Researcher: The target is an antibiotic biosynthesis monooxygenase from a Saprospiraceae bacterium.

Target sequence: MIRRIVRMHFLETYVPEFIRLFNERKGHILNFPGCVSLELYQDADTPGVWYTWSSWQSVEDLEHYRQSPFFRDTWKSIKPQFLVPPQAFTLRSENE

Starting minibinder: DEELFIYISWLFTKLFHAAKDNYSVSELKDIIFYIIDLLEKLKKRADEELAREIDKAIKKHGKKAKEYDDKNSIISLMEDFLDDLNDIEVKYI

Predicted structure:
């Protein structure tokens, strides 16, 4: 099981549009082969900071999603709205 | 190095959107060559795969930036350059 975390910092005025976009596209992401779960979290201290937390059966499944036109189009649409560079982490459990 | 690439890609995105409506051709070219300089420096320290992708993008768009001399062509070039950087970036997102 692979955990994928992406940290994004938006202008607060863009946040409602980002949430709408995430909710619109969440189902499609969950239908990608190997996608186990996808959740959206707001940073507790910084209202413009949001995290997607996804789980994938394999690194290969995650890479297939990242290389898709669907992800490239999504990323291209939100990237102009970042206040700072995004951060991304791919994690494994110690016991997995 | 991946984090520095993400930073440069983000910076170019921000500079393009801030400048596209109000900057001259010369000023837009200054942005392009500034970004190319940053990418050249990153290329020297990046792993082999990232360095190859960077080199390809610099050669493709740097040549056109020297040749183009009207605003619409330069804006289109910057959009194409940003698209190519986006295609590299998603490998690390």
């Amino acid at each position: 099981m692979i955990r994928r975390i992406v940290r994004m910092h938006f202008l607060e005025t863009y946040v409602p549009e980002f949430i709408r976009l995430f909710n619109e596209r969440k189902g499609h992401i969950l239908n990608f082969p190997g996608c186990v779960s996808l959740e959206l979290y707001q940073d507790a201290d910084t209202p413009g900071v949001w995290y997607t937390w996804s789980s994938w059966q394999s690194v290969e499944d995650l890479e297939h999603y990242r290389q898709s036109p669907f992800f490239r189009d999504t990323w291209k649409s939100i990237k102009p709205q970042f206040l700072v560079p995004p951060q991304a982490f791919t994690l494994r459990s110690e016991n997995e | 190095d991946e984090e520095l690439f993400i930073y440069i890609s983000w910076l170019f995105t921000k500079l393009f959107h801030a400048a596209k409506d109000n900057y001259s051709v010369s000023e837009l070219k200054d942005i392009i060559f500034y970004i190319i300089d940053l990418l050249e420096k990153l290329k020297k320290r990046a792993d082999e795969e990232l360095a190859r992708e960077i080199d390809k993008a610099i050669k493709k768009h740097g040549k056109k930036a020297k040749e183009y001399d009207d605003k619409n062509s330069i804006i289109s070039l910057m959009e194409d350059f940003l698209d190519d950087l986006n295609d590299i970036e998603v490998k690390y997102i």

How does this design sit?

Modeller: The structures are computed, so every effect on binding is a prediction rather than a measurement. Binder helix 1 lies along target K79, P80 and the F82 to P86 loop. Binder helix 4 faces the helical target residues F71, R72, W75, K76 and K79, and the binder's tail reaches target R4 on a strand. This design is our initial reference.

Researcher: What happens with I6F, E89I and I93S?

Modeller: The modelled interaction gets much weaker, with no reliable pose. In the reference, I6 rests on target P86, E89 bonds to target W75 and K79, and I93 covers target V6, F71 and W75. Losing a charge pair and a hydrophobic tail could both matter.

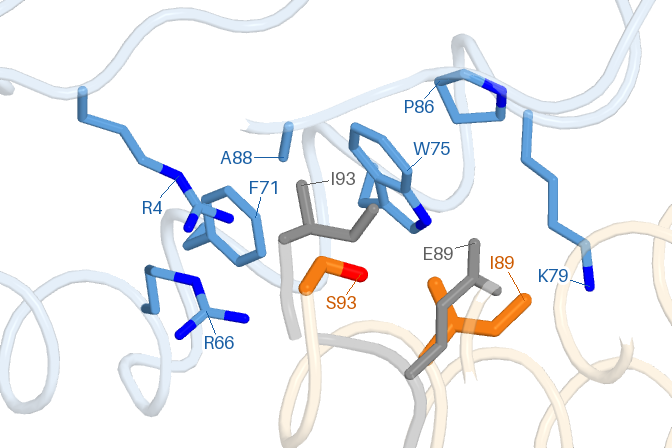
I93S and E89I near target R4, W75 and K79, with old side chains gray, new ones orange and target residues blue. Each close-up shows one of several predicted models, with close polar atoms joined by dashes; a bond that most other predictions lack is treated as absent in the text.

Researcher: And I6V with E89D?

Modeller: This candidate is predicted to bind more weakly. V6 still meets target P86. D89 keeps the salt bridge to target K79 but loses target W75, plausibly because aspartate is one carbon shorter.

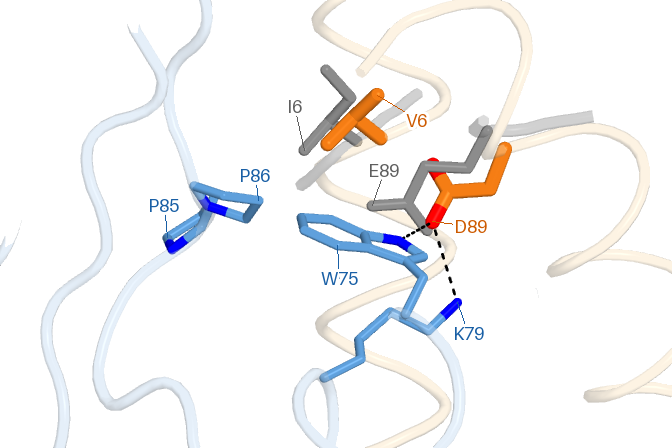
E89D and I6V with target W75, K79 and P86.

Researcher: What about Y7R, N86G and E89R?

Modeller: The predicted effect is strongly negative, and the placement is uncertain. Y7 lay against target P85, while N86 hydrogen-bonded to target R72 and K79. Glycine may loosen helix 4, and arginine at 89 could repel target K79.

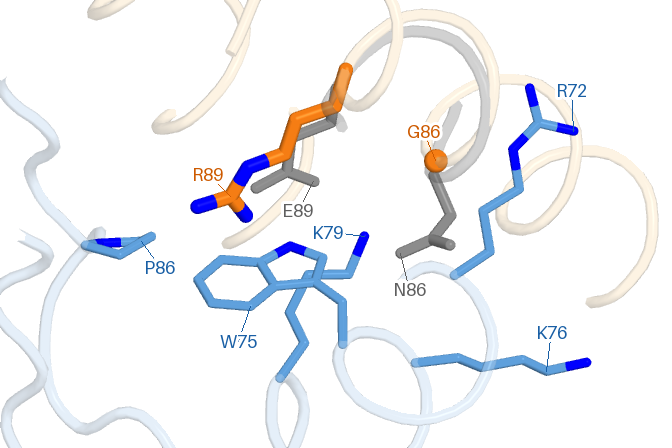
E89R and N86G, overlaid on the reference pose, near target R72, W75 and K79.

Researcher: How do N86H, E89R and K91R fare?

Modeller: They are predicted to impair binding severely, leaving no dependable pose. K91 only grazed target R66 and Q67, whereas N86 and E89 both bonded to target K79. The recurring charge reversal at 89 is suspect, though never isolated.

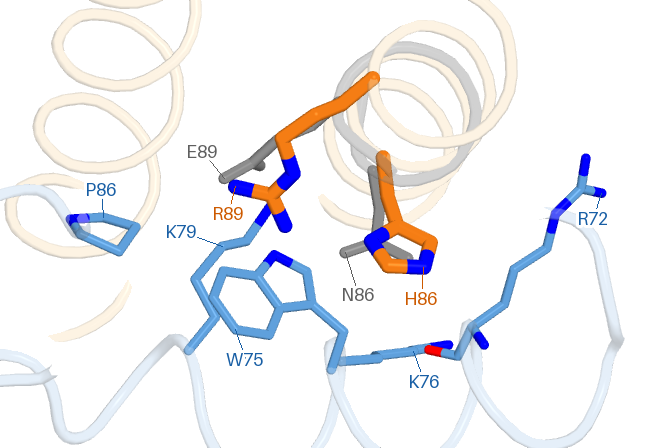
E89R and N86H, overlaid on the reference pose, near target W75, K76 and K79.

Researcher: What do E2H, D87N and V90T do?

Modeller: They are predicted to be roughly neutral, so the reference stays. Position 2 has no lasting target contact. N87 still touches target R72 but gives up the salt bridge. T90 keeps valine's contacts and adds a hydrogen bond to the backbone of target R66, perhaps compensating.

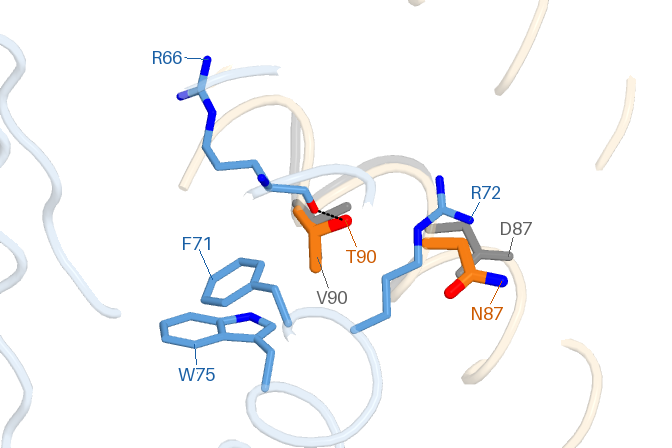
V90T and D87N with target R66, F71, R72 and W75.

Researcher: And T13D with K14W, in helix 1?

Modeller: The modelled interaction gets weaker. D13 stays against target K79 and P80, but tryptophan fails to reproduce K14's hydrogen bonds to the backbone of target P80 and F82. Binder N86 loses its hydrogen bonds too.

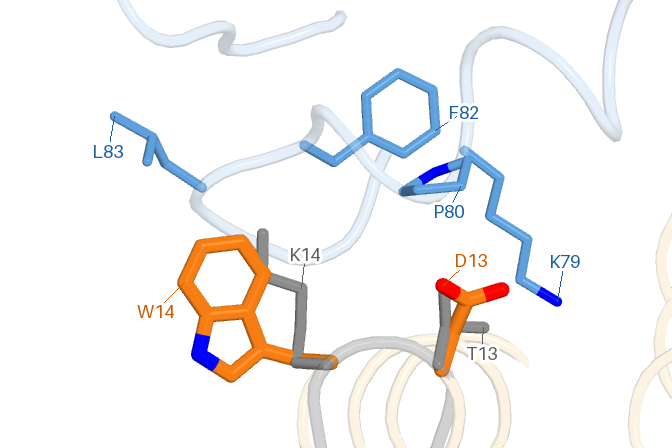
T13D and K14W with target K79, P80 and F82.

Researcher: What about E79D, V90F and K91R, in helix 4?

Modeller: This candidate is predicted to bind more tightly and becomes the reference. Binder position 79, previously unengaged, forms a salt bridge with target K76. F90 keeps valine's contacts with target F71, R72 and W75 and also reaches target R66, to which the backbones of F90 and R91 hydrogen-bond. A larger ring plausibly suits this aromatic patch, but the credit is shared.

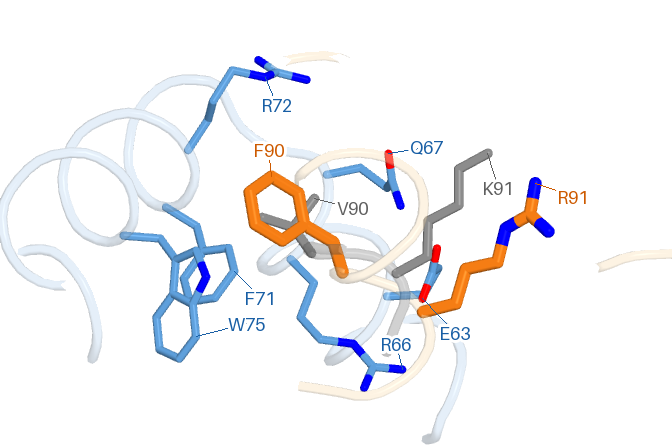
V90F and K91R with target R66, F71, R72 and W75.

Researcher: How about H17Y, K43R and D55E?

Modeller: They are predicted to improve binding, and all are carried forward. H17 has no persistent contact in the reference, whereas Y17 lies against target P80; aromatic rings often pair well with proline. R43 and E55, in helices 2 and 3, stay off the interface. Tyrosine is the likeliest contributor, offsetting R91's lost bond to target R66.

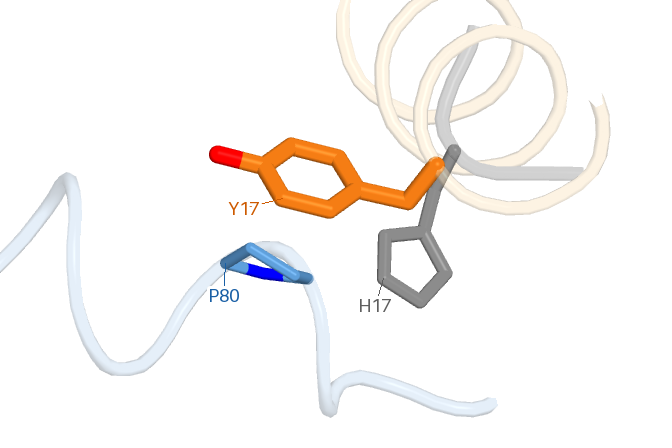
H17Y beside target P80.

Researcher: What follows from I6K, Y7F and E89D?

Modeller: The predicted effect is very negative, with no trustworthy pose. I6 and Y7 covered target P86 and P85, and a charged lysine probably suits that nonpolar surface poorly. Shortening E89, the partner of target K79, may add to the cost.

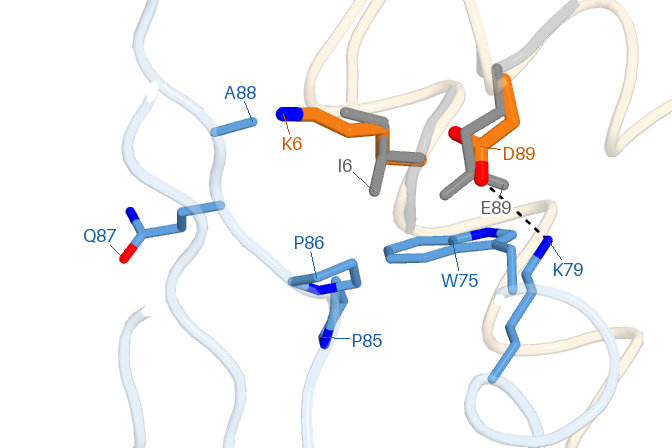
I6K and E89D near target K79, P85 and P86.

Researcher: And Y7L with K14E?

Modeller: The pair is predicted to be highly deleterious. L7 still touches target P85, but E14 merely skims the target loop. Lysine can donate hydrogen bonds to the backbone carbonyls of target P80 and F82, and a carboxylate cannot.

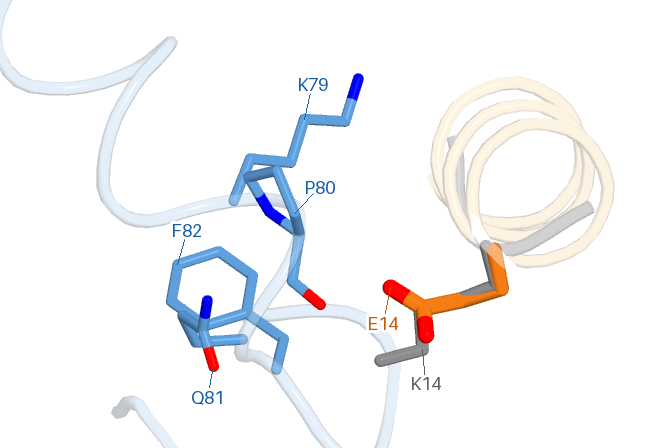
K14E with target P80, Q81 and F82.

Researcher: What about Y7L, W10I and T13Y?

Modeller: This candidate is predicted to bind far more weakly and finds no clear placement. W10 spanned target F82 through P85 and hydrogen-bonded to the F82 backbone. Isoleucine offers neither that breadth nor a side-chain donor, and tyrosine at 13 may crowd target K79 and P80.

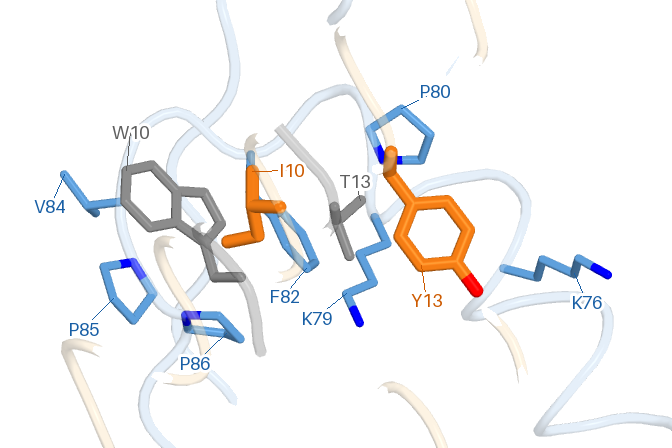
W10I and T13Y near target K79, P80, F82 and P85.

Researcher: How do T13V and K14E do together?

Modeller: The modelled interaction again gets much weaker. V13 preserves threonine's contacts with target K79 and P80, while E14 loses the backbone bonds. The same loss alongside different companion substitutions points toward lysine's importance.

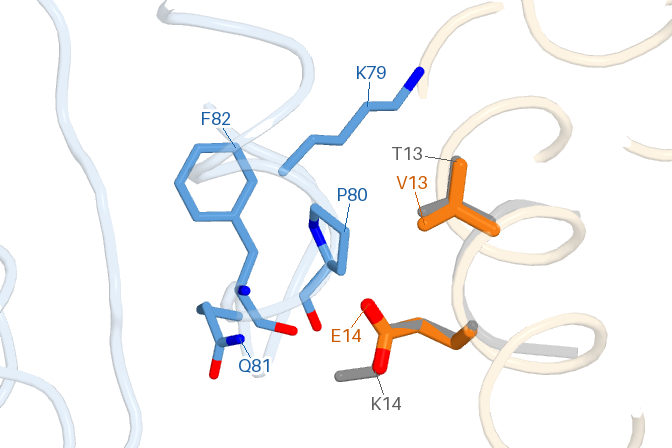
K14E and T13V with target K79, P80 and F82.

Researcher: And Y17N with F90I?

Modeller: They are predicted to impair binding greatly. N17 hardly reaches target P80, while I90 retains target F71, R72 and W75, presumably with less surface. Binder D79 and N86 lose their bonds to the target lysines, and gains at E89 and Y92 apparently do not compensate.

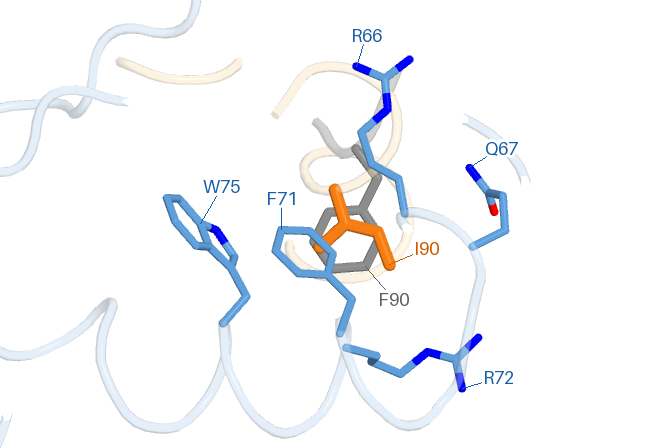
F90I with target F71, R72 and W75.

Researcher: What do W10Y and F90W do?

Modeller: The predicted effect is sharply negative, and no convincing pose emerges. Tyrosine may not match W10's fit along target F82 to P85, and tryptophan may be too large for F90's place by target F71 and W75. Aromatic character alone seems insufficient.

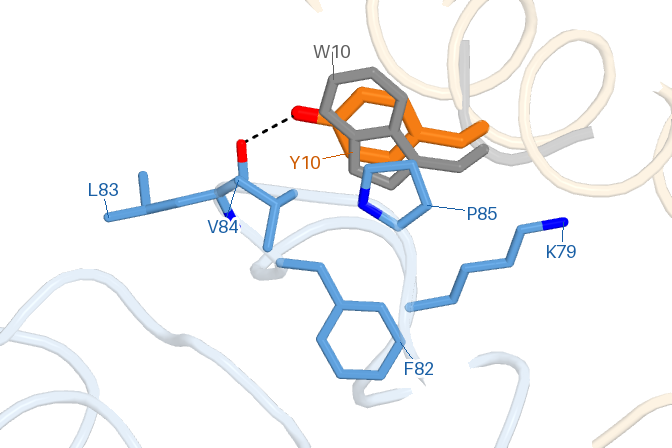
W10Y near target F82, L83, V84 and P85.

Researcher: How about S9D, D87E and Y92W?

Modeller: This candidate is predicted to bind more weakly. D9 turns a hydrogen bond with target K79 into a salt bridge, E87 keeps target R72, and W92's backbone bonds to target R4, which Y92 only brushed. However, binder D79 loses target K76 and I93 loses target P86. The contacts do not clearly explain the net decline.

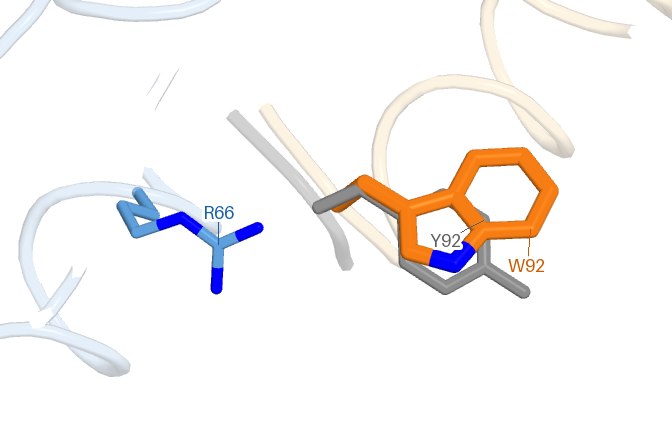
Y92W near target R66.

Researcher: And S9Y, D79E and I93E?

Modeller: They are predicted to be strongly deleterious, with the pose unresolved. S9 bonded to target K79, D79 paired with target K76, and I93 nestled against target W75 and P86. Bulk at 9 or charge at that hydrophobic tail contact could be responsible.

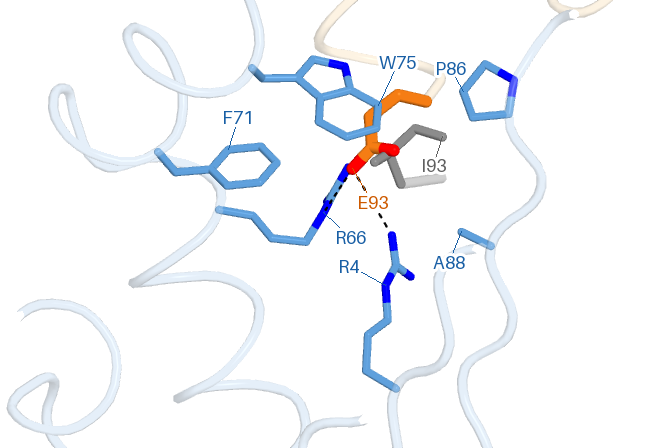
I93E near target R4, W75 and P86.

Researcher: What about D80E and L82D?

Modeller: The pair is predicted to be beneficial and enters the reference. Neither helix 4 position had a stable target contact, and now D82 just approaches target K79. Elsewhere, hydrogen bonds appear from W10 to the target V84 backbone, T13 to target K79, and E89 to target W75. Extra negative charge near the lysine, or subtle repositioning, may help.

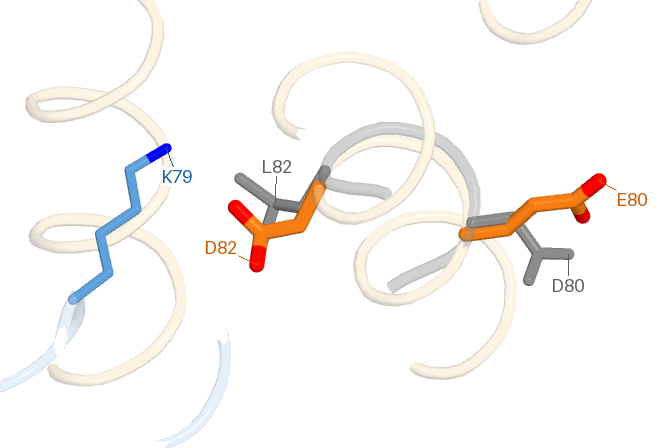
L82D and D80E with target K79.

Researcher: How do I6V and Y17A fare?

Modeller: The modelled interaction gets far weaker. V6 maintains contact with target P86, but A17 no longer reaches target P80. That fits a role for the tyrosine ring, although I6V also appeared in an earlier candidate with weaker predicted binding.

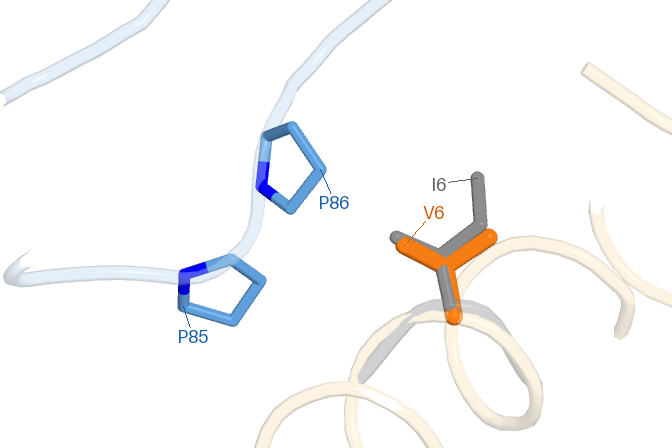
I6V with target P85 and P86.

Researcher: And Y7E, D79Q and F90H?

Modeller: They are predicted to impair binding markedly. E7 still meets target P85, but brings charge to a nonpolar ring. Neutral Q79 forfeits the salt bridge to target K76. The more polar H90 keeps target F71, R72 and W75 but loses the backbone bond to target R66.

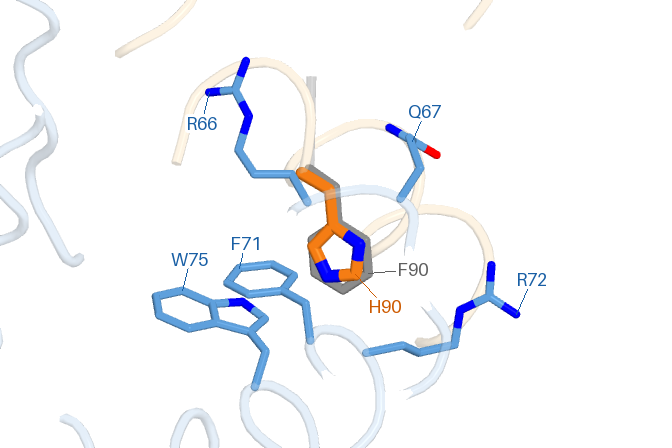
F90H with target R66, F71, R72 and W75.

Researcher: Which design comes out best overall?

Modeller: The one carrying H17Y, K43R, D55E, E79D, D80E, L82D, V90F and K91R. It is predicted to bind much more tightly than the start, with a confidently modelled interface.

Final sequence: DEELFIYISWLFTKLFYAAKDNYSVSELKDIIFYIIDLLEKLRKRADEELAREIEKAIKKHGKKAKEYDDKNSIISLMDEFDDDLNDIEFRYI

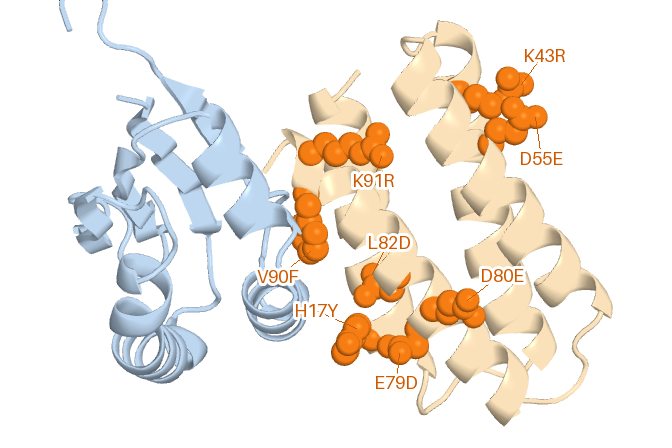
The final complex, with the target pale blue, the binder pale orange and side chains that differ from the start as orange spheres.

Researcher: What does this target want from a binder?

Modeller: Substitutions came in groups, so individual roles are inferred. On helix 1, the predictions favor nonpolar surface from I6, Y7 and Y17 against the target's prolines, W10 across the target loop, and K14 donating to its backbone. Small polar S9 and T13 suit target K79.

On helix 4, they favor acids facing the target's basic residues: D79 and D83 for K76, D87 for R72, and E89 for K79, with enough length to reach target W75. Binder N86 adds a hydrogen bond to target K79, and an acid at 82 may help. F90 and I93 supply hydrophobic cover around target W75, while the tail's backbone bonds to target R4.

The predictions argue against charge at binder positions 6, 7 and 93, replacing W10 or K14, shrinking Y17, shortening E89 or removing its negative charge, and exchanging F90 for isoleucine, histidine or tryptophan.